A glutamine on one helix of the target, an HTH arsR-type domain-containing protein, stood out as a hydrogen-bonding partner in the middle of a row of leucines. The starting binder, a 122-residue nanobody, lay across it.

Target sequence: MSSSAAKYDVFQAIADPTRREVLRLLSDKELPISKITDHFPMSRTAVVKHLHILSEANLVSGRKSGREKIYRLHPEPLEELQQWLSYYERFWDNKLSMLKHIVENEE

Starting nanobody: DVQLVESGGGLVQPGGSLRLSCAASGFIILPLREGWFRQAPGKEREFIGAIDAGGGHTWYAYSEKGRFTISRDNSKNTLYLQMNSLRPEDTAVYYCAARVFDITTMRLGVYWGQGTLVTVSS

Computed backbone of the complex, before any changes:
Amino acid sequence: MSSSAAKYDVFQAIADPTRREVLRLLSDKELPISKITDHFPMSRTAVVKHLHILSEANLVSGRKSGREKIYRLHPEPLEELQQWLSYYERFWDNKLSMLKHIVENEE
Amino acid sequence: DVQLVESGGGLVQPGGSLRLSCAASGFIILPLREGWFRQAPGKEREFIGAIDAGGGHTWYAYSEKGRFTISRDNSKNTLYLQMNSLRPEDTAVYYCAARVFDITTMRLGVYWGQGTLVTVSS
């Protein structure tokens, strides 16, 4: 037998557009699972599978409140993604180009 | 929505010091690069300096070398500009700006604060 992985990495967790939308829904407030499922055209079971993947990446956690499970966002694992993106961004832009990008990309 | 809010501006005497803060909200965004700019009355907005995500590397416009320091407190998600040896020509509205990656939309964007006024006079 093999031991299971301790958690999903953050890149695997956010690869799916549904999971990214779940994170957006939770960015402002906690939500009960019923409100999360109402947002998607899929079964509650399918949504729970997505929430499990996010939870294994420590991006969300659930707590029981009455008959509902209430989910909240934990953004700390996203720091790894931030660092990864910043590292590769420098390969395509030098520091002077990046300054120019900040100014020239203003809308 | 992403919002950047500057604070810490005010009136200061020449030779004085001031620390500006820029707080970001918008929970599902990743700042990749953050910077400070200023705009004096009747002049174009000018770059002061910038910092990489996570606070690893800073760089500055040549004219501001040695007087201004950019730093970040990641636990508070707050960008700082420490300004020392202030002079009347530093009088301006100071803006923070950030190049961010929005995870939900998978898009890059640039966001600006509304600015904070710094006045240097005796």

Every structure and effect here came from comparing computed models of the complex, and none was measured. Numbering runs sequentially along each chain, without an antibody scheme, and mutations always refer to the binder.

That glutamine, target Q82, made a backbone hydrogen bond with P31 in the binder's CDR1. Nearby, binder L30, L32, F101 and I103 covered the target's L78, L81 and L85. CDR3 also reached target R20 and R24, while the framework met the target's C-terminal stretch.

## Mutant 1: F27L+L32R

In CDR1, F27 rested on target S27, and L32 on target L85 and E89. The F27L+L32R mutant was predicted to bind less strongly than the parent sequence. It could not be placed reliably on the target. Pushing a charge against L85 may have outweighed any attraction to E89, but neither mutation was tested alone.

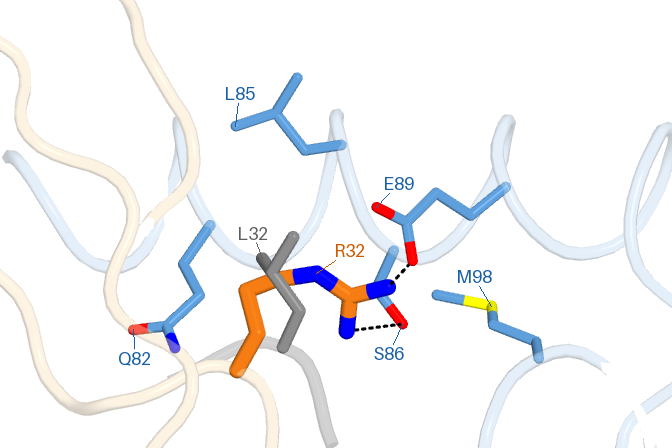
Binder L32R beside target Q82, L85, S86, E89 and M98, with the old side chain gray, the new one orange and target residues blue. In every panel, a dashed line is a polar contact in that particular model; the text follows the consensus of the predictions, so the two can differ.

## Mutant 2: R33Y+I103L

R33 in CDR1 lay against target M98 and I102, while I103 in CDR3 touched target I14, L78 and L81. The binder with R33Y+I103L was a weaker predicted hit than the parent sequence. With no dependable pose, the lost charge and the altered branching both remained possible causes.

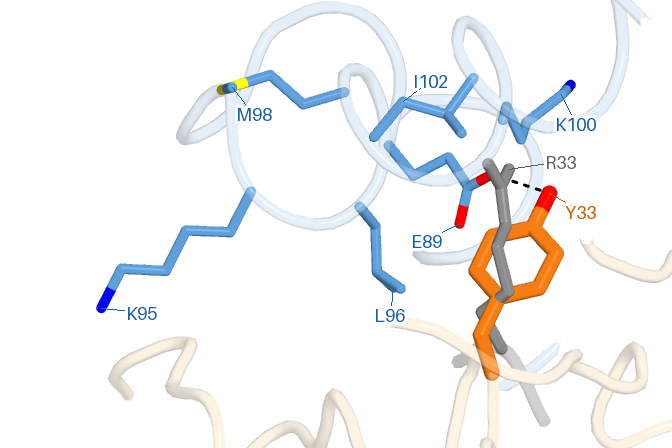
Binder R33Y near target E89, K95, M98 and I102.

## Mutant 3: V110L

V110, late in CDR3, leaned on target N105. With V110L, the modelled binder ended up binding about as well as before, and the mutation was not kept. The leucine found no lasting partner. In a shifted pose, binder I29 and L108 reached target L78 and W92, while binder I103 left target L81, so gains and losses may have cancelled.

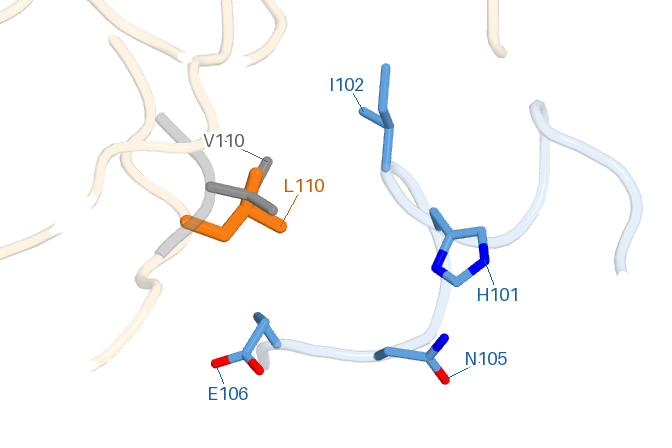
Binder V110L with target H101, I102, N105 and E106.

## Mutant 4: P31I+I103L

Here P31I+I103L was examined, altering the CDR1 proline bonded to target Q82 and the isoleucine on target I14, L78 and L81. Predicted binding was essentially unaffected, and the parent sequence stayed. The Q82 bond survived, as a backbone interaction can. The pose moved, and binder L103 held only L78 of its three partners but added a backbone hydrogen bond with target R20, perhaps compensating.

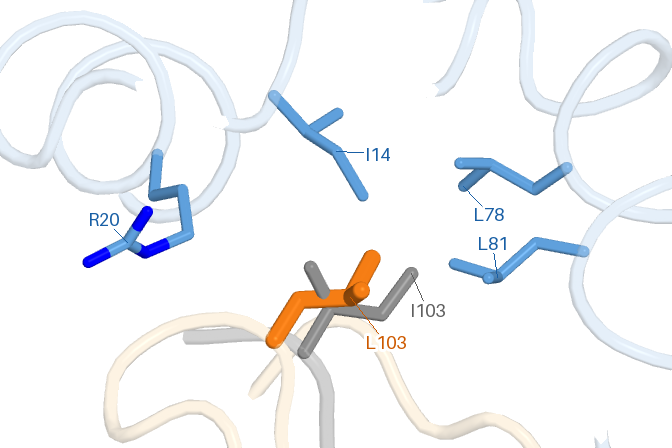
Binder I103L among target I14, R20, L78 and L81.

## Mutant 5: A53W+I103Y

A53 in CDR2 only grazed target Q82 and S86, whereas binder I103 sat against the target's I14, L78 and L81 cluster. The computed grip of the A53W+I103Y mutant loosened. No trustworthy arrangement emerged, possibly because one or both aromatic rings were too bulky to fit.

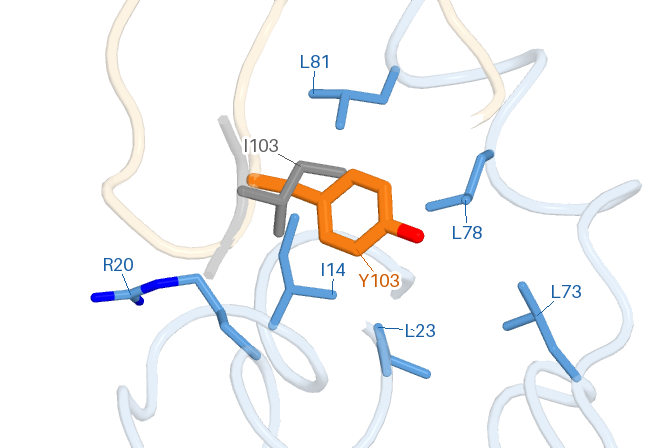
Binder I103Y with target I14, L23, L73, L78 and L81.

## Mutant 6: I103Q

I103Q changed only the isoleucine on target I14, L78 and L81. This mutant was expected to bind less strongly than the parent sequence. Its placement was uncertain, but the loss belonged to this position alone. An amide is costly to bury among aliphatic side chains, which offer it no hydrogen bonds, and that was the likely problem.

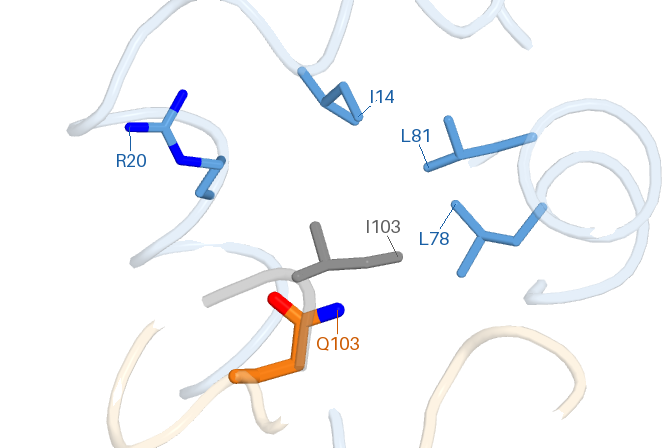
Binder I103Q laid onto the earlier design's pose, with target I14, R20, L78 and L81.

## Mutant 7: I28L+T104V

I28 in CDR1 touched target L23, and T104 in CDR3 touched target R24. The binder with I28L+T104V was a stronger predicted hit and became the parent sequence. Binder L28 spread across target L23, R24 and S27, while V104 kept R24 and gained a backbone hydrogen bond with target R20. The pose shifted, pairing binder R33 with target D93 in a salt bridge. Better nonpolar packing along the R24 stalk plausibly helped, though the credit could not be divided.

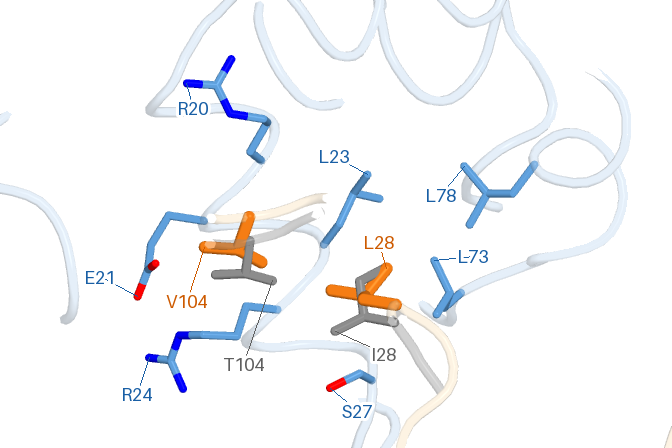
Binder I28L+T104V beside target R20, L23, R24 and S27.

## Mutant 8: L28Y+W59Q

Binder L28 now spanned target L23, R24 and S27, and W59 in CDR2 lay on target E106. As for L28Y+W59Q, the binder ended up binding about as well as before in the prediction, and neither mutation was retained. The tyrosine held only R24, and the glutamine brushed target K100. Binder R33 lost its salt bridge as the pose moved, but fresh packing on target R20, L96 and L99 may have made up the difference.

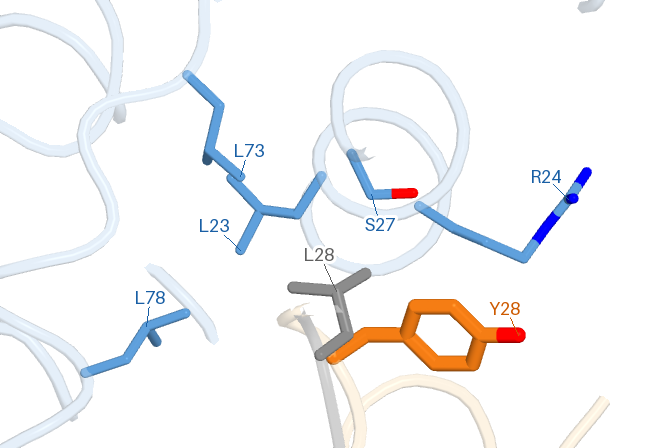
Binder L28Y with target L23, R24, S27, L73 and L78.

## Mutant 9: A53N+R99M

Binder A53 skimmed target Q82, while R99 in CDR3 formed a salt bridge with target E89 and lay against target L96 and L99. When A53N+R99M was examined, computed binding was diminished. The asparagine had no stable contact, and the methionine hardly reached target E89 and M98. The binder resettled, with its L28 leaving target L23 and R24. Losing the charge pair seemed the likelier cause, although it was not isolated.

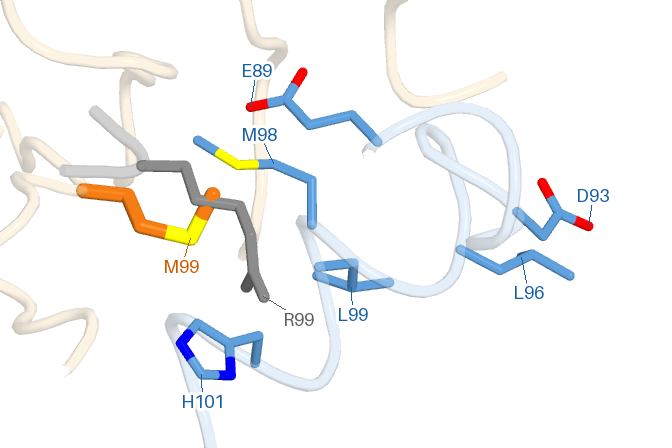
Binder R99M near target E89, D93, L96, M98 and L99.

## Mutant 10: G54F+I103L

G54 in CDR2 lay just within reach of target Q83 and S86, and binder I103 occupied its usual hydrophobic cluster. The modelled grip of the G54F+I103L mutant slackened. The phenylalanine settled on Q83, while the leucine kept target L78 and L81 but lost I14. Moving the side-chain branch outward may have spoiled the fit, though the new ring could also have contributed.

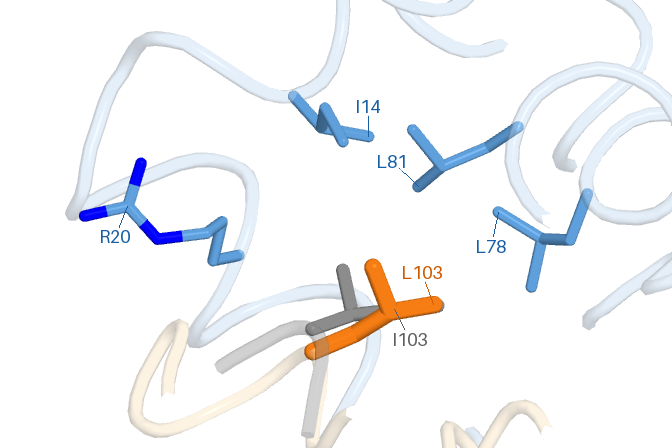
Binder I103L beside target I14, R20, L78 and L81.

## Mutant 11: P31G+R99W

P31G+R99W replaced the proline bonded to target Q82 and the arginine paired with target E89. The mutant was predicted to bind less strongly than the parent sequence. Glycine preserved the backbone bond, and tryptophan packed against target E89, W92 and M98, but the salt bridges to target E89 and D93 both disappeared. Bulk apparently did not replace charge, and glycine may also have made CDR1 floppier.

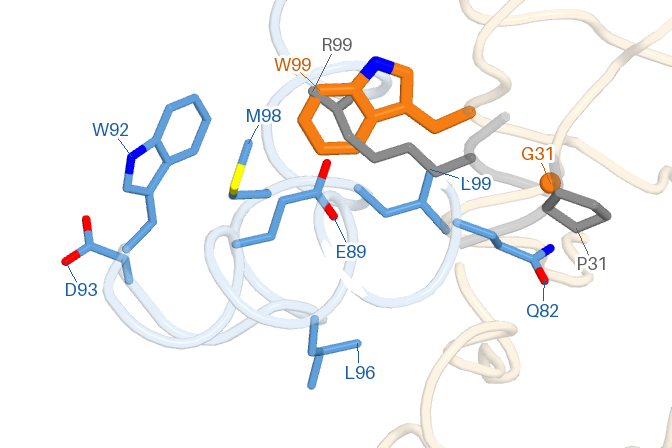
Binder P31G+R99W with target Q82, E89, W92, D93 and M98.

## Mutant 12: R33Y+H57E

Binder R33 bridged to target D93 and touched target I102, whereas H57 in CDR2 had no consistent partner by now. The binder with R33Y+H57E came out as a weaker computed hit than the parent sequence. The tyrosine merely brushed target E89 and R90, and the glutamate remained unengaged, which pointed toward the missing arginine contacts as the cause.

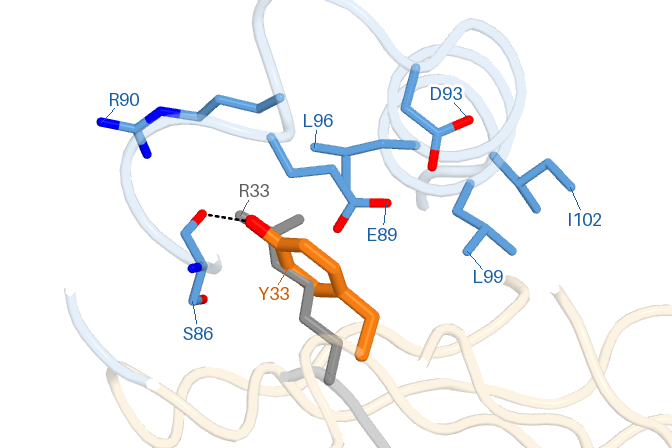
Binder R33Y near target E89, R90, D93 and I102.

## Mutant 13: R99L+I103L

Within CDR3, R99 engaged target E89, L96 and L99, and I103 engaged target I14, L78 and L81. With R99L+I103L, the binder was expected to end up binding worse. There was no reliable pose to inspect, but the result agreed with the other mutants that removed the positive charge facing E89.

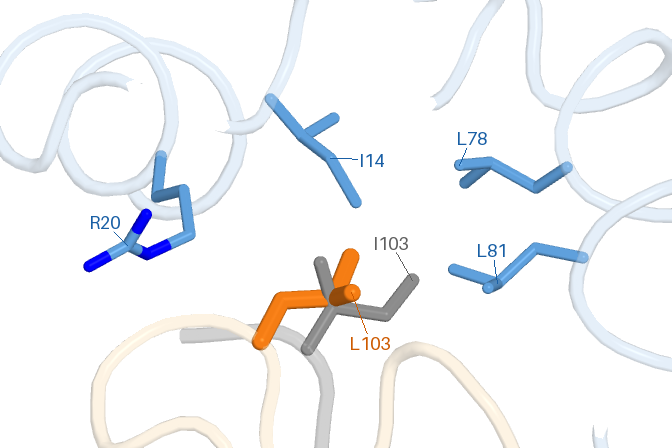
Binder I103L with target I14, R20, L78 and L81.

## Mutant 14: R33S+V104A

Here R33S+V104A was examined, shortening the arginine on target D93 and I102 and the valine on target R20 and R24. Modelled binding was diminished. In an altered pose, the serine hydrogen-bonded to target E89, and the alanine kept R24 without the backbone bond to R20. The new bond probably could not repay what the two longer residues had supplied.

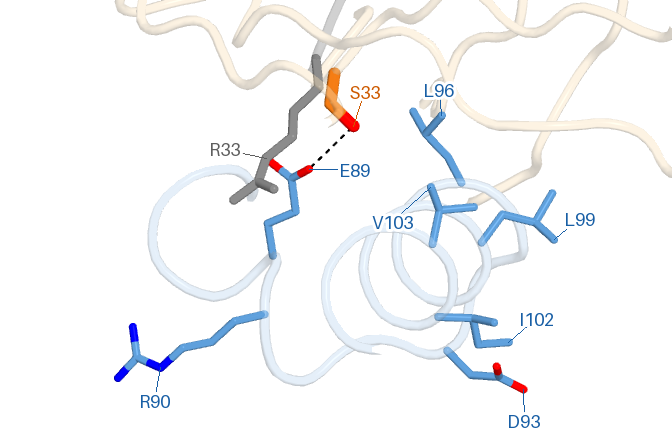
Binder R33S beside target E89, R90, D93 and I102.

## Mutant 15: A53K+G54L

Binder A53 and G54 made only glancing contact with target Q82, Q83 and S86. The predicted grip of the A53K+G54L mutant neither tightened nor loosened, so the parent sequence stood. The lysine lay along Q82, and the leucine against Q83 and S86. Covering these polar residues perhaps gained no more than it cost in displaced water.

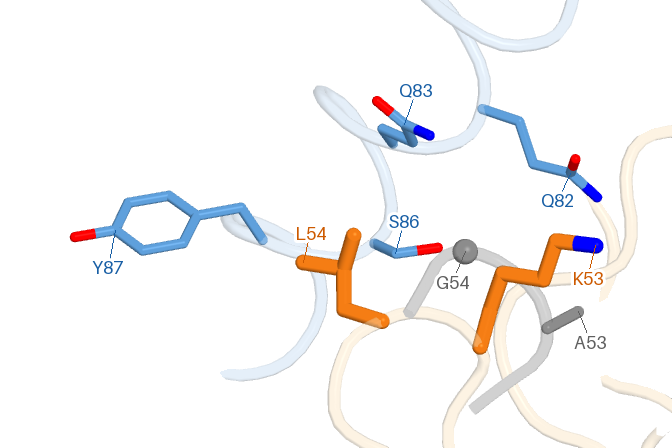
Binder A53K+G54L with target Q82, Q83, S86 and Y87.

## Mutant 16: L28M

L28M exchanged the leucine on target L23, R24 and S27 for an unbranched side chain. The mutant was computed to bind about as strongly as the parent sequence and was not carried forward. Methionine touched the same residues, suggesting that either medium-sized hydrophobic side chain could serve.

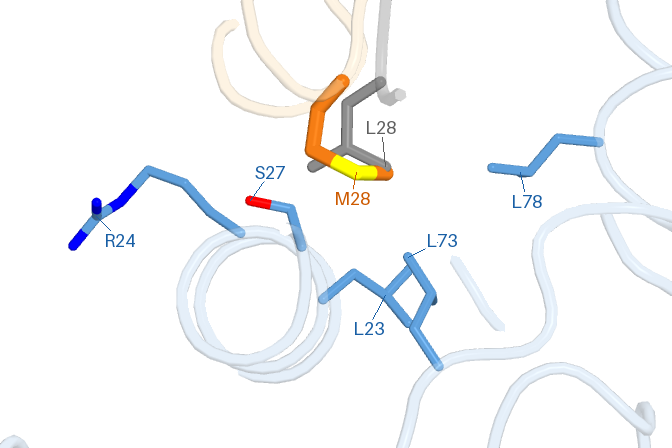
Binder L28M near target L23, R24, S27, L73 and L78.

## Mutant 17: F27I+G35L

In CDR1, F27 rested on target S27, and G35 made no persistent contact. The binder with F27I+G35L was a stronger predicted hit and took over as the parent sequence. The isoleucine kept S27 and also reached target L73 and P75, while the leucine met target I102. Each added nonpolar contact, so either or both could have driven the gain.

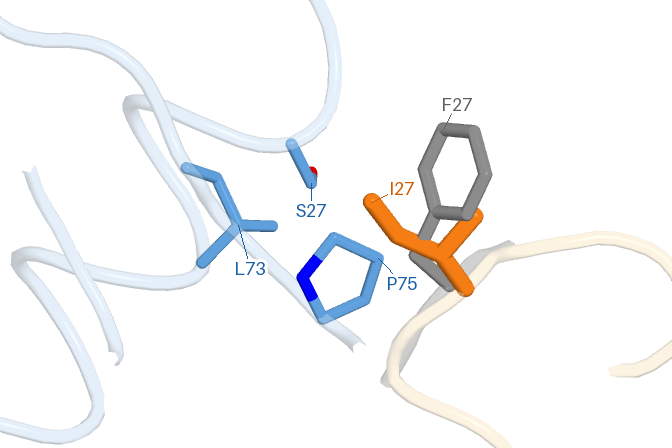
Binder F27I beside target S27, L73 and P75.

## Mutant 18: I27F+I103L

Binder I27 touched target S27, L73 and P75, while I103 held its cluster and now shared a backbone bond with target R20. As for I27F+I103L, the modelled binder ended up binding worse. The phenylalanine traded L73 and P75 for target D28, the leucine lost target I14 and the R20 bond, and binder L28 slipped off S27. Both sites seemed to fit less well, leaving neither solely to blame.

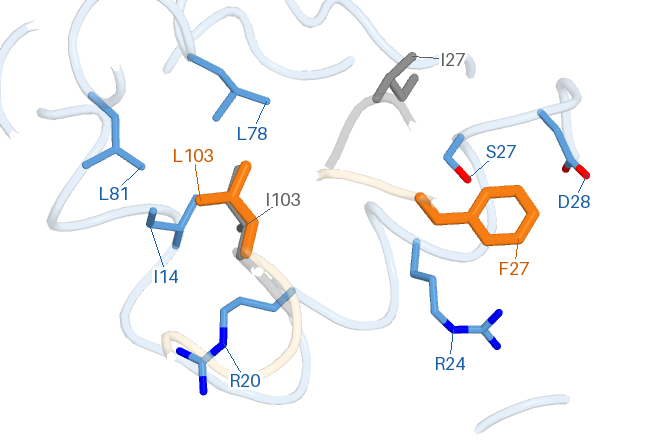
Binder I27F+I103L with target I14, R20, S27, D28, L78 and L81.

## Mutant 19: D52L

D52 in CDR2 lightly touched target S86 and R90. When D52L was examined, predicted binding was enhanced, and the mutation was kept. The leucine packed against target E89 and R90, and a change of pose brought binder R33 onto E89. The gain probably came from removing a negative charge near E89 while covering the aliphatic stalks of both target side chains.

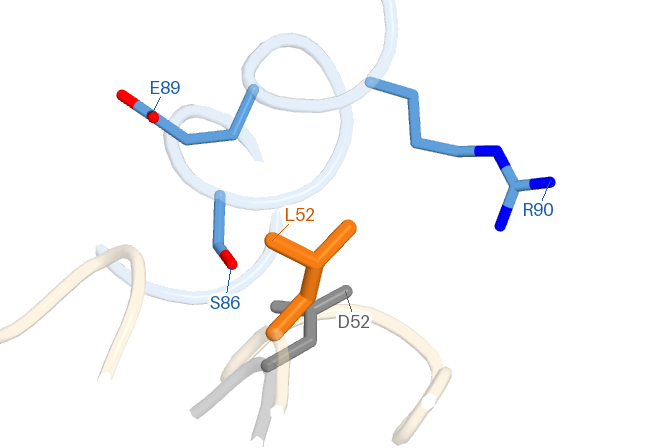
Binder D52L near target S86, E89 and R90.

## What the predictions favored

The best design carried F27I+I28L+G35L+D52L+T104V. It was predicted to bind far better than the start, although its interface was modelled with only moderate confidence.

Final nanobody: DVQLVESGGGLVQPGGSLRLSCAASGILILPLRELWFRQAPGKEREFIGAILAGGGHTWYAYSEKGRFTISRDNSKNTLYLQMNSLRPEDTAVYYCAARVFDIVTMRLGVYWGQGTLVTVSS

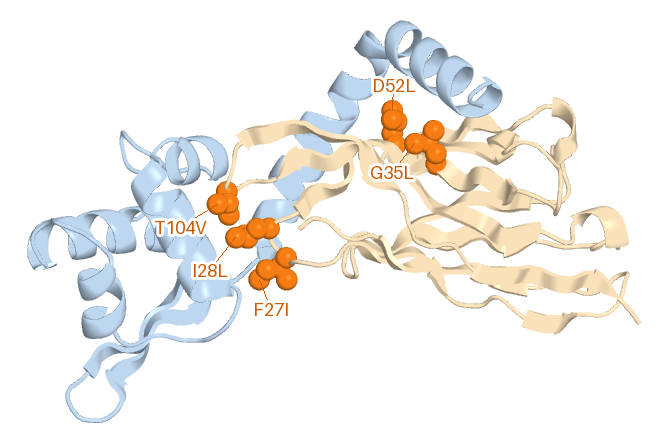
The whole final complex, with the target pale blue, the binder pale orange and side chains that differ from the start as orange spheres.

The predictions favored medium-sized aliphatic side chains across much of this site. Isoleucine suited binder position 103, against target I14, L78 and L81. In the best design, binder I27 reached target L73 and P75, binder L28 covered target L23, R24 and S27 (methionine did about as well), and binder V104 lay on R24. Leucine at 52, against target E89 and R90, was the only gain traced to a single mutation. Binder L35 arrived with I27 and was not among the final contacts, so its role stayed uncertain.

Polar anchors accompanied this packing. Binder R99 paired with target E89, and backbone hydrogen bonds tied CDR1 to target Q82 and both CDR1 and CDR2 to target S86. Beside them, binder L30, L32 and F101 covered target L81 and L85.

The predictions argued against glutamine at binder position 103 and aspartate at 52. Less directly, since the evidence came from paired mutations, they disfavored replacing binder R33 or R99, placing arginine at 32, or putting tyrosine or leucine at 103, where leucine at best broke even. Larger side chains at 53 and 54 brought no predicted benefit. Overall, the models favored snug aliphatic packing, with a positive charge kept opposite the target's E89.